# Fitting a nanobody to the helices and strand of RelE

The surface this nanobody covers on RelE, an addiction module toxin from Nitrobacteraceae, takes in two helices and a strand at the start of the chain. Hydrophobic side chains lie between the helices, with charged ones around them.

The target's sequence: MTLRFTPRARDDLREIMDYIAKENPVGADRVGRAVFDTCALIAARPYLGIRNARAPELRSRLVTRYPYRIHYFVEGANVWIVHIRHSARRPLDEQT

The starting nanobody, a VHH of 112 residues: EVQLVESGGGLVQAGGSLRLSCVASGITVRTSWLAWYRQPPGNERDWVATIYSDRTYYADSVKGRFTVSRDNAKNTLYLQMNSLEPEDTATYYCWDLFTDIWGQGTLVTVSS

Co-folded model of the target and the binder:
């Protein structure tokens, strides 16, 4: 599978890395390595990610050990990383 | 002012080896998220390999044959290509994720 990044995904990763690096350059490097490892897993086994209920062509995977989620889709031989978001582990949500 | 310049491409027989270089300026290779892509004639750019920090990852089609590395003192990214096949014929590009800057590419032709 060919790994590709949308402009939004590249901007997301840059913003995450820059934000952390302001106070913790070693921590930023650790997050960068974890994102890298998760992208590698997605490219190797793209259909194991959790499907998005509202847009079933989209899938996601948590970044190992860090509170980030990588969103992607598969198009032919391509895996497109669409965005990377902080995992919204909200406090208990009354609507669930 | 970020530049990436590839070199080392050429004509090689199947089973042969080449080492490609990508000299960077305006970024520091040691801390960059860098990748090799290739564009076969008449096709889209395909991902080949990525390096960040102490991590490397390869496309299945090149795993075990290609090795990405860098020389931080020379600010240079390398792609060592062994056991070359005709399917490896392409223009090879280096790319920096954080700046979205591409090199101009270096042509590799693998003949039977």
């Amino acid at each position: 599978m060919t790994l590709r990044f949308t402009p939004r995904a590249r901007d997301d990763l840059r913003e995450i890395m820059d934000y952390i690096a302001k106070e913790n350059p070693v921590g930023a490097d650790r997050v960068g390595r974890a994102v890298f490892d998760t992208c590698a897993l997605i490219a190797a086994r793209p259909y194991l990610g959790i499907r998005n209920a509202r847009a079933p062509e989209l899938r996601s995977r948590l970044v190992t050990r860090y509170p980030y989620r990588i969103h992607y889709f598969v198009e032919g031989a391509n895996v497109w990383i669409v965005h990377i978001r902080h995992s919204a582990r909200r406090p208990l949500d009354e609507q669930t | 002012e970020v530049q990436l310049v590839e070199s080392g491409g050429g004509l090689v027989q199947a089973g042969g080896s080449l080492r490609l270089s990508c000299v960077a300026s305006g970024i520091t290779v040691r801390t960059s998220w860098l990748a090799w892509y290739r564009q076969p004639p008449g096709n889209e750019r395909d991902w080949v390999a990525t390096i960040y920090s102490d991590r490397t990852y390869y496309a299945d089609s090149v795993k075990g044959r290609f090795t990405v590395s860098r020389d931080n003192a020379k600010n240079t990214l390398y792609l060592q290509m062994n056991s070359l096949e005709p399917e490896d014929t392409a223009t090879y590009y280096c790319w920096d994720l954080f700046t979205d800057i591409w090199g101009q590419g270096t042509l590799v032709t693998v003949s039977s």

Numbering runs sequentially along each chain and follows no antibody scheme. Every structure and outcome here is a computer prediction, not a measurement.

The binder's framework meets the target's strand around Leu3 and Arg4. CDR3 lies against the helix carrying Arg10 and Leu13, CDR2 follows the helix carrying Arg33 and Phe36, and CDR1 reaches between them. Each mutant carries one replacement and is compared with the template, meaning the best design so far.

## CDR1 between the helices

The binder's Trp33 rests against the target's Leu13, Val35 and Phe36. Would Trp33Asp be preferred over the template? No, the template is predicted to bind far better. The mutant has no reliable placement on the target, probably because a small, charged side chain can neither cover this hydrophobic patch nor find a partner there.

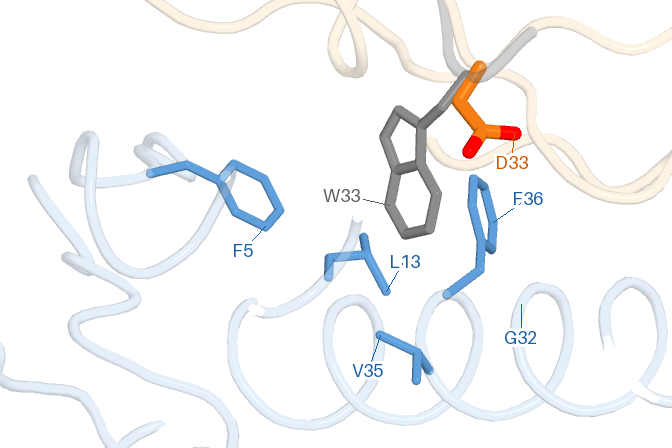
Trp33Asp placed on the template's pose near target Leu13, Val35 and Phe36, with the old side chain gray, the new one orange and target residues blue. Throughout, dashed lines are the polar contacts of just the one model drawn; the text goes by what most predictions agree on, which may be fewer bonds.

## CDR2 along the Phe36 helix

The binder's Tyr57 touches the target's Phe36, Ala40 and Ala43 and hydrogen-bonds to the backbone of Ala40. What is Tyr57Trp likely to do to binding? The prediction is a steep decline, with no trustworthy model of the complex. Tryptophan is bulkier and holds its hydrogen-bond donor elsewhere, which may spoil the fit.

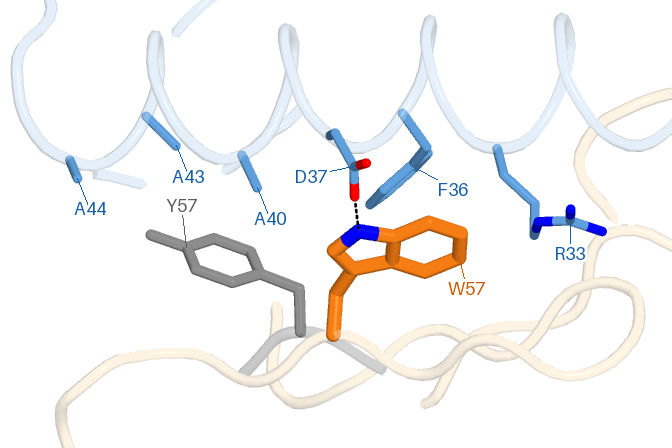
Tyr57Trp beside target Phe36, Ala40 and Ala43.

Next door, the binder's Thr56 only grazes the target's Phe36. What happens to affinity with Thr56Tyr? Computed affinity holds about steady, so the template stays. The tyrosine also just brushes Phe36, while the binder's Leu97 loses contact with target Leu13. Position 56 seems too peripheral for a larger ring to help.

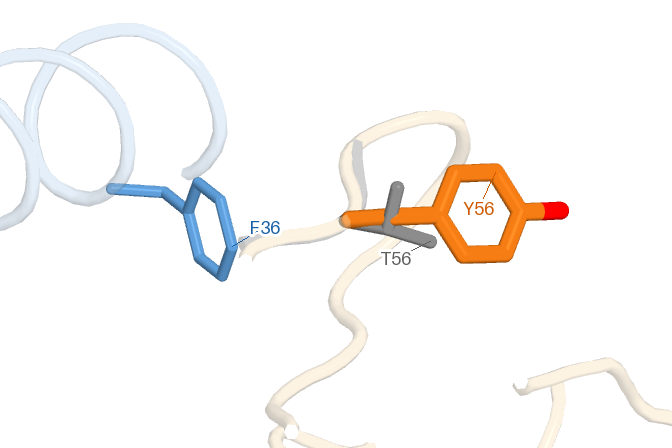
Thr56Tyr with target Phe36.

The binder's Ser53 hydrogen-bonds to the target's Asp29 and leans on Arg33. Is Ser53Ala one to keep, cut or shrug at? Cut it, since predicted binding worsens greatly. No dependable pose emerges. Alanine lacks only the hydroxyl, which points to the bond with Asp29 as an important anchor.

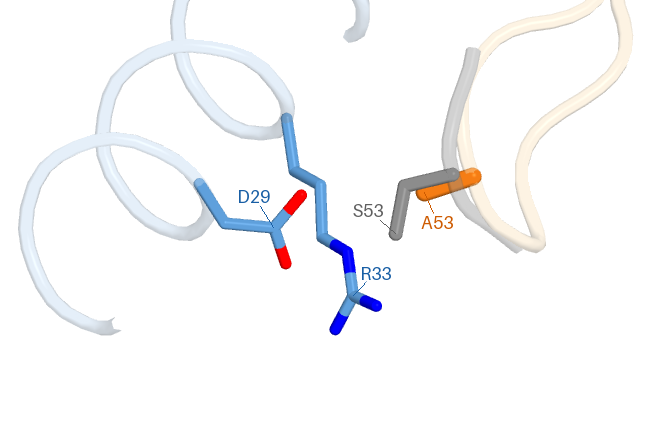
Ser53Ala next to target Asp29 and Arg33.

Back at the binder's Tyr57, the ring lies on target Phe36, Ala40 and Ala43, with a hydrogen bond to the Ala40 backbone. Does Tyr57Phe make a stronger binder, a weaker one or no change? A much weaker one is predicted, and its position on the target is uncertain. The ring survives this replacement, so the missing hydroxyl is the likely cause.

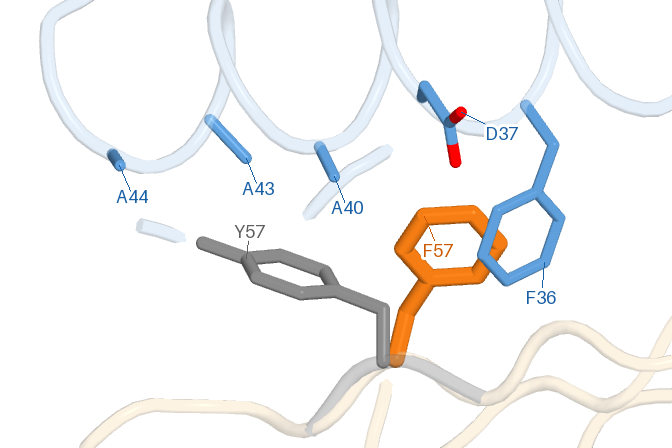
Tyr57Phe placed on the template's pose near target Phe36, Ala40 and Ala43.

The binder's Asp54 forms a salt bridge with the target's Arg33. Would Asp54Asn engage the target better than the template does? No, the template is expected to bind far better, and the mutant finds no convincing pose. Asparagine has nearly the same shape but is neutral, suggesting that the negative charge is what counts.

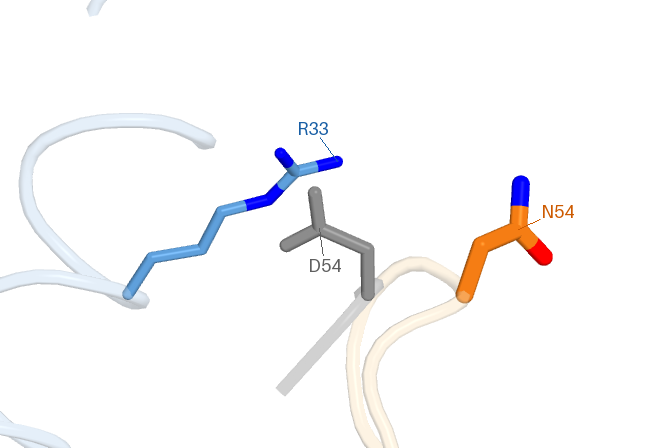
Asp54Asn facing target Arg33.

The binder's Tyr52 lies over the target's Gly32, Arg33 and Phe36. How is Tyr52Phe likely to affect binding? It is predicted to enhance it, and this mutant becomes the template. Phenylalanine keeps those contacts and adds Met17 on the other helix. The tyrosine had no hydrogen bond to the target, so shedding its hydroxyl probably lets the ring settle into nonpolar surroundings at little cost.

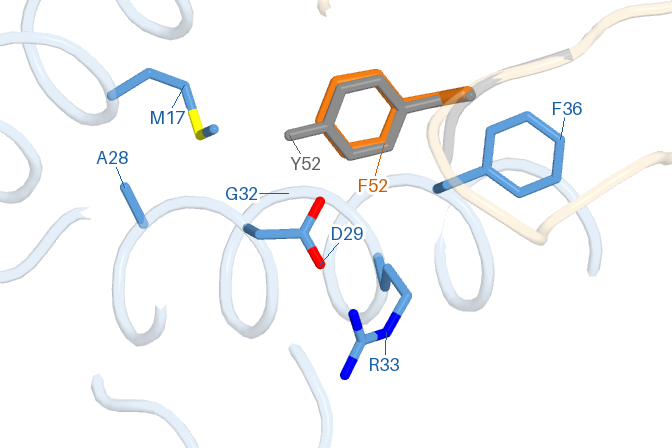
Tyr52Phe among target Met17, Gly32, Arg33 and Phe36.

With Phe52 in place, the binder's Tyr57 touches target Phe36 and Ala40 and still bonds to the Ala40 backbone. What happens to affinity when Tyr57Trp enters this template? Modelled affinity falls. The tryptophan contacts Arg33 and Phe36 and hydrogen-bonds to Asp37, but gives up Ala40. The binder's Phe52 and Arg55 both lose Phe36, and gains elsewhere, including a bond from binder Glu44 to target Asn78, apparently do not compensate. The larger ring seems to fit only by shifting its neighbors.

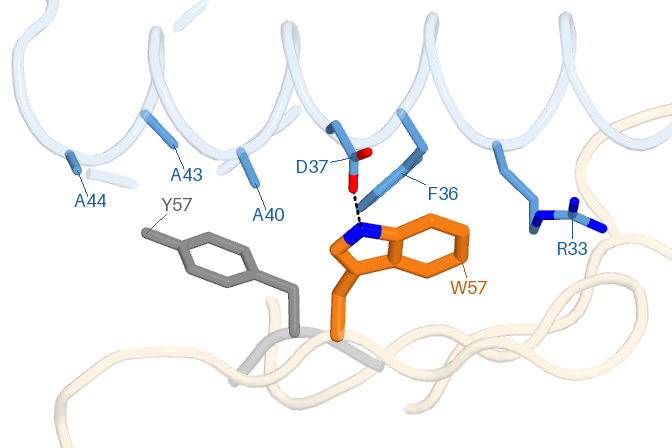
Tyr57Trp with target Arg33, Phe36, Asp37 and Ala40.

The binder's Phe52 touches the target's Met17, Gly32, Arg33 and Phe36. What is the call on Phe52Asp? Cut it, as computed binding worsens sharply. The model cannot place this mutant with any certainty. Although target Arg33 offers a positive charge nearby, aspartate removes the ring's broad surface and may be repelled by target Asp29.

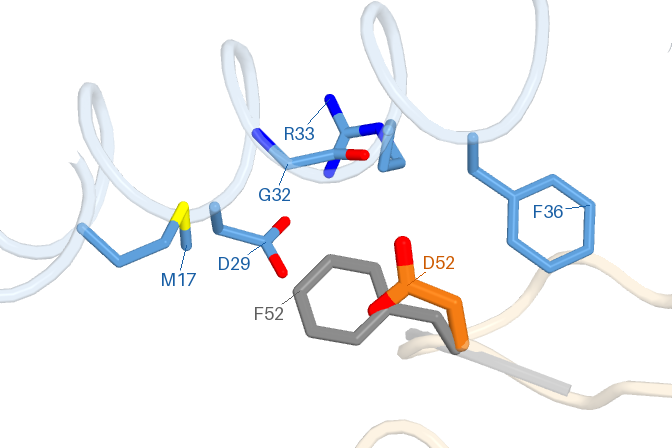
Phe52Asp placed on the template's pose near target Met17, Asp29, Arg33 and Phe36.

The binder's Arg55 touches target Arg33, Phe36 and Asp37, forming a salt bridge with Asp37 while sitting close to the like charge of Arg33. Where does Arg55Leu belong: stronger, weaker or unchanged? Among the predicted weaker binders. Leucine still touches Arg33 and Phe36, and the binder's Ser53 gains a hydrogen bond to Arg33, but the salt bridge is gone. That attraction appears to outweigh the repulsion between the arginines.

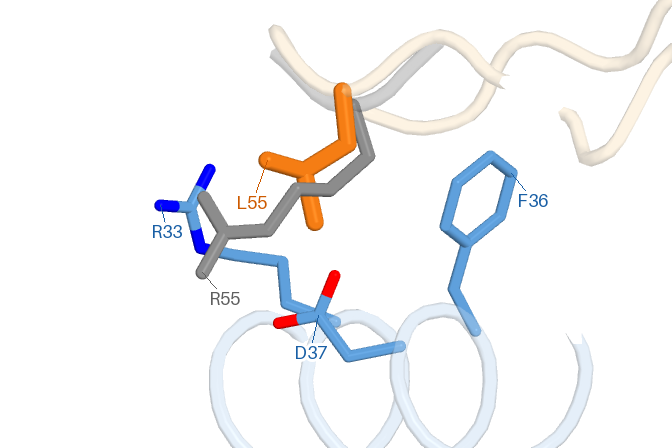
Arg55Leu alongside target Arg33, Phe36 and Asp37.

## The patch around Leu13

The binder's Trp33 still covers the target's Leu13, Val35 and Phe36. Would Trp33Phe be favored over the template? Yes, it is predicted to bind better, and it becomes the template, carrying Phe52 with it. The smaller ring keeps Leu13 and Phe36 and trades Val35 for Met17 and Gly32.

CDR2 adjusts as well. The binder's Phe52 reaches target Asp29, Ser53 hydrogen-bonds to target Arg33, and Tyr57 bonds to that arginine's backbone, while Phe52 and Arg55 let go of target Phe36. A compact hydrophobic ring may seat the binder more snugly between the helices.

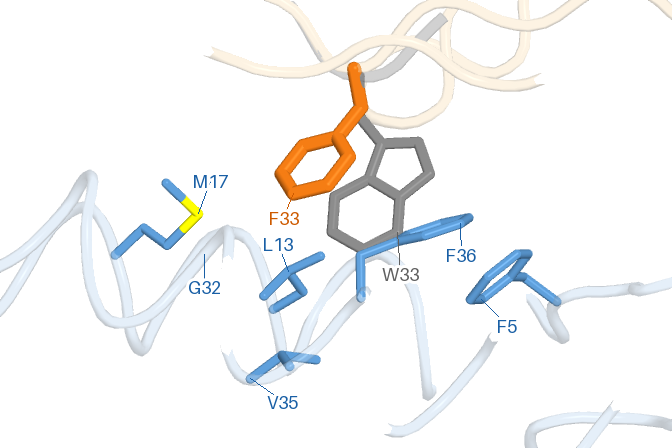
Trp33Phe among target Leu13, Met17, Gly32, Val35 and Phe36.

## The flanks, from Arg10 across to Asp37

In CDR3, the binder's Asp100 lies against the target's Arg10 and forms a salt bridge with it. What is Asp100Glu likely to do? Predicted binding diminishes greatly, and no credible pose is left. Glutamate keeps the charge but is one carbon longer, so the pairing may depend on exact reach.

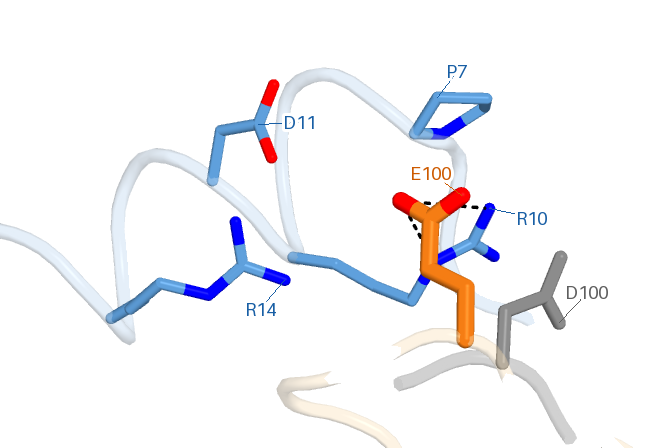
Asp100Glu near target Pro7, Arg10 and Arg14.

On the other flank, the binder's Tyr57 now touches target Phe36, Asp37 and Ala40 and hydrogen-bonds to Asp37 and the Arg33 backbone. What becomes of affinity with Tyr57Ile? Computed affinity drops a long way. Isoleucine keeps Phe36 and Ala40 but makes neither bond. The binder's Phe52 and Arg55 regain target Phe36, while Ser53 loses its bond to target Arg33 and Phe33 loses target Met17. Hydrophobic contact alone appears insufficient at position 57.

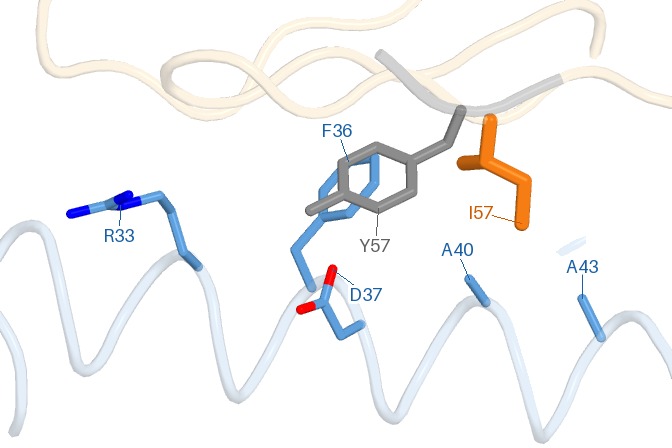
Tyr57Ile beside target Arg33, Phe36, Asp37 and Ala40.

The binder's Phe98 rests on the target's Leu13 and Arg14, with a backbone hydrogen bond to Arg14. Should Phe98Trp be kept, cut or met with indifference? Cut, because modelled binding is far worse. With no reliable pose, the contacts cannot say why, though the double ring may be too large for this spot.

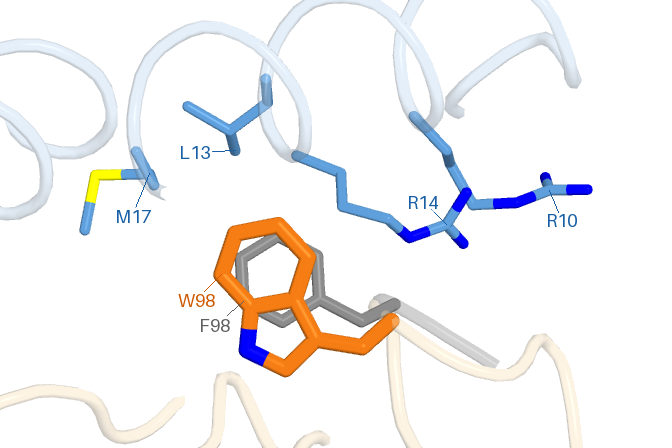
Phe98Trp near target Leu13, Arg14 and Met17.

In this template, the binder's Tyr57 has its hydrogen bonds at target Asp37 and the Arg33 backbone, and its ring by Phe36 and Ala40. Is Tyr57Phe stronger, weaker or unchanged here? Much weaker, by prediction, and again without a settled pose. The tyrosine's partners have changed since the starting design, yet its hydroxyl seems to matter in both settings.

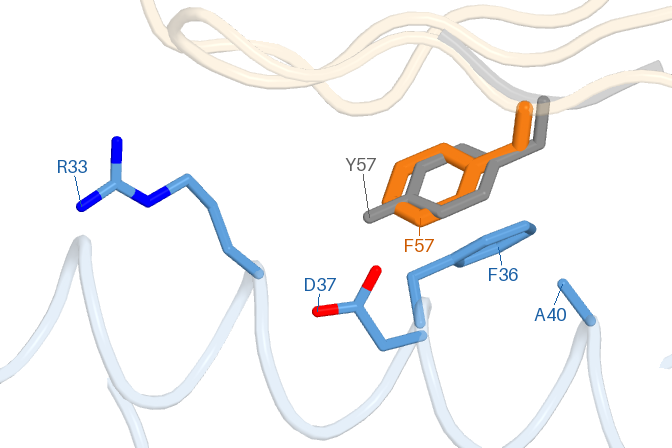
Tyr57Phe with target Arg33, Phe36, Asp37 and Ala40.

## CDR3 between Phe5 and Arg10

The binder's Asp100 pairs its charge with the target's Arg10. Would Asp100Tyr be preferred to the template? No, the template is predicted to bind far better. The tyrosine touches target Thr6 and Pro7 and hydrogen-bonds to the Phe5 backbone, but the salt bridge disappears. The binder's Trp95 also loses contact with Arg10, and Leu97 loses its backbone bond to it. Together with the glutamate result, this suggests that Arg10 needs a short, acidic partner.

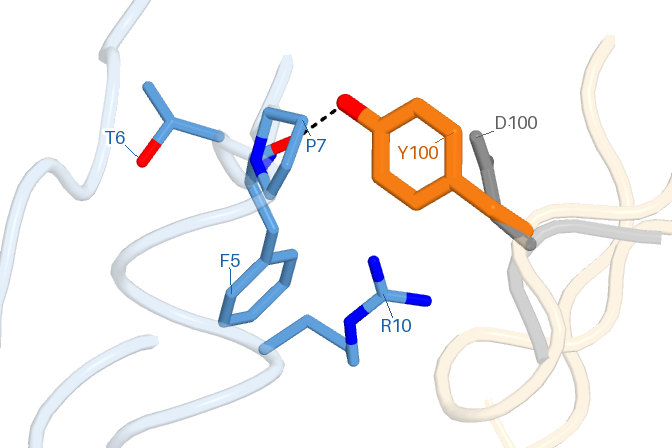
Asp100Tyr by target Phe5, Thr6, Pro7 and Arg10.

The binder's Leu97 nestles against the target's Phe5 and Arg10 and makes a backbone hydrogen bond to Arg10. What should Leu97Glu do to binding? It is expected to diminish it severely, and the modelled complex is unreliable. Even with an arginine close by, burying a carboxylate against Phe5 is probably costly.

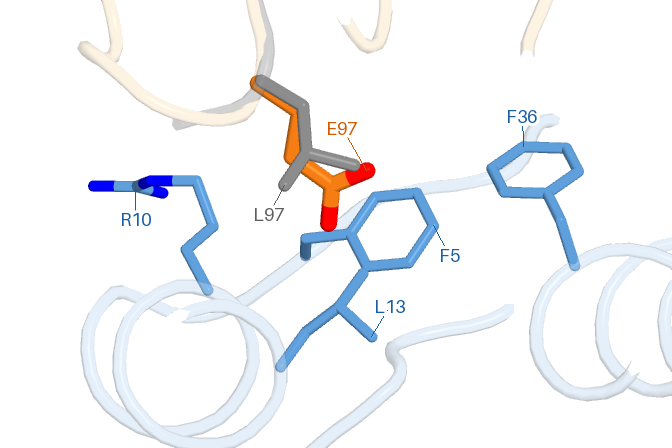
Leu97Glu placed on the template's pose among target Phe5, Arg10, Leu13 and Phe36.

## The inner faces of the helices

The binder's Phe52 now spans the target's Met17, Asp29, Gly32 and Arg33. What happens to affinity with Phe52Asn? Predicted affinity falls steeply. Asparagine only skims Gly32 and Arg33, and the binder's Ser53 loses its hydrogen bond to Arg33. Since both aspartate and neutral asparagine fare badly, loss of the ring is a likelier explanation than charge alone.

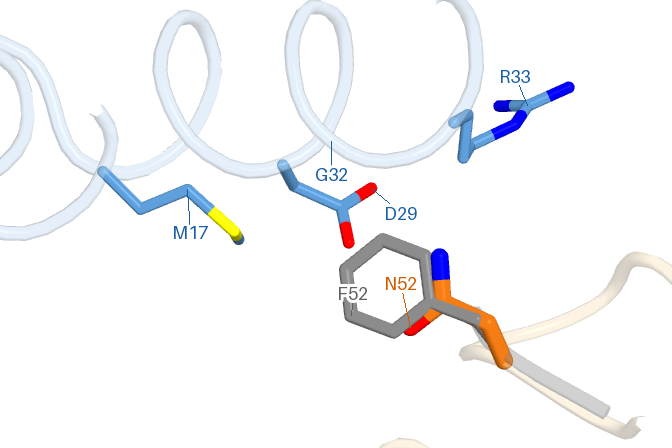
Phe52Asn near target Met17, Asp29, Gly32 and Arg33.

The binder's Leu97 sits against target Phe5 and Arg10, its backbone bonded to the arginine. Is Leu97Gln a keep, a cut or a toss-up? A cut, with much worse computed binding and no believable pose. Glutamine is uncharged and fares poorly just as glutamate does, so this site probably needs a nonpolar side chain.

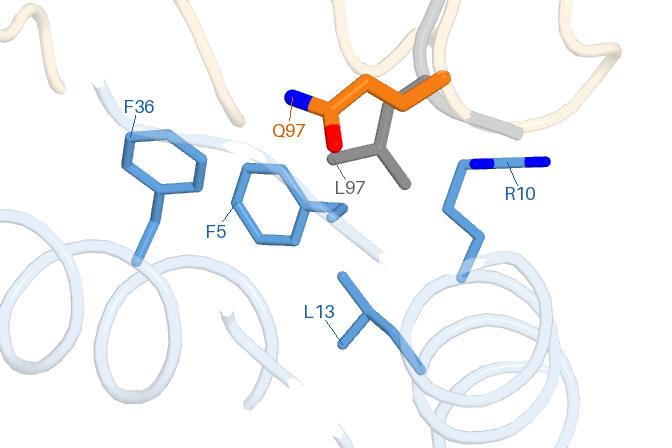
Leu97Gln placed on the template's pose among target Phe5, Arg10, Leu13 and Phe36.

## What the RelE surface asks for

The best design carries Tyr52Phe and Trp33Phe. It is predicted to bind far better than the starting nanobody, and its interface is modelled with confidence.

Its sequence: EVQLVESGGGLVQAGGSLRLSCVASGITVRTSFLAWYRQPPGNERDWVATIFSDRTYYADSVKGRFTVSRDNAKNTLYLQMNSLEPEDTATYYCWDLFTDIWGQGTLVTVSS

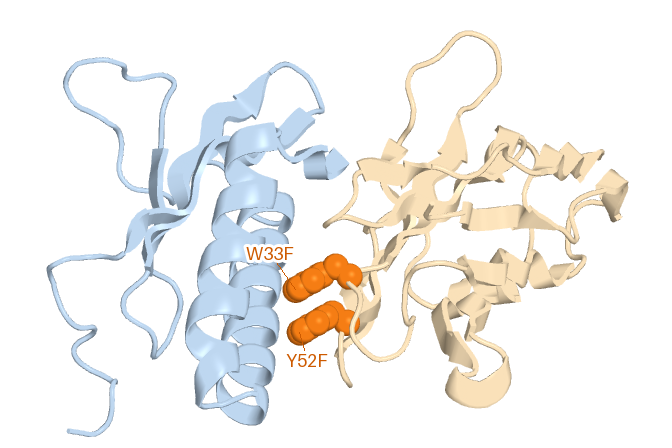
The whole final complex, with the target pale blue, the binder pale orange and the side chains that differ from the start as orange spheres.

The predictions favor a hydrophobic center built from compact side chains. Phenylalanines at binder positions 33 and 52 together cover target Leu13, Met17, Gly32 and Phe36. The binder's Phe98 suits target Leu13 and Arg14, and Leu97 suits target Phe5 and Arg10.

Around that center, they favor precise polar partners: binder Ser53 for target Asp29, Asp54 for Arg33, Arg55 for Asp37 and Asp100 for Arg10. Binder position 57 does best with tyrosine, which offers both a ring and a well-placed hydroxyl. Position 56 tolerates tyrosine without gain. The framework's bonds to target Leu3 and Arg4 persist in the final design, though no mutant tests them directly.

The predictions argue against small or polar replacements for the hydrophobic residues at binder positions 33, 52 and 97, and against tryptophan at 57 or 98. At the polar contacts, even modest changes are best avoided, since a lost hydroxyl, a neutralized acid or one extra carbon can bring a large drop in predicted binding.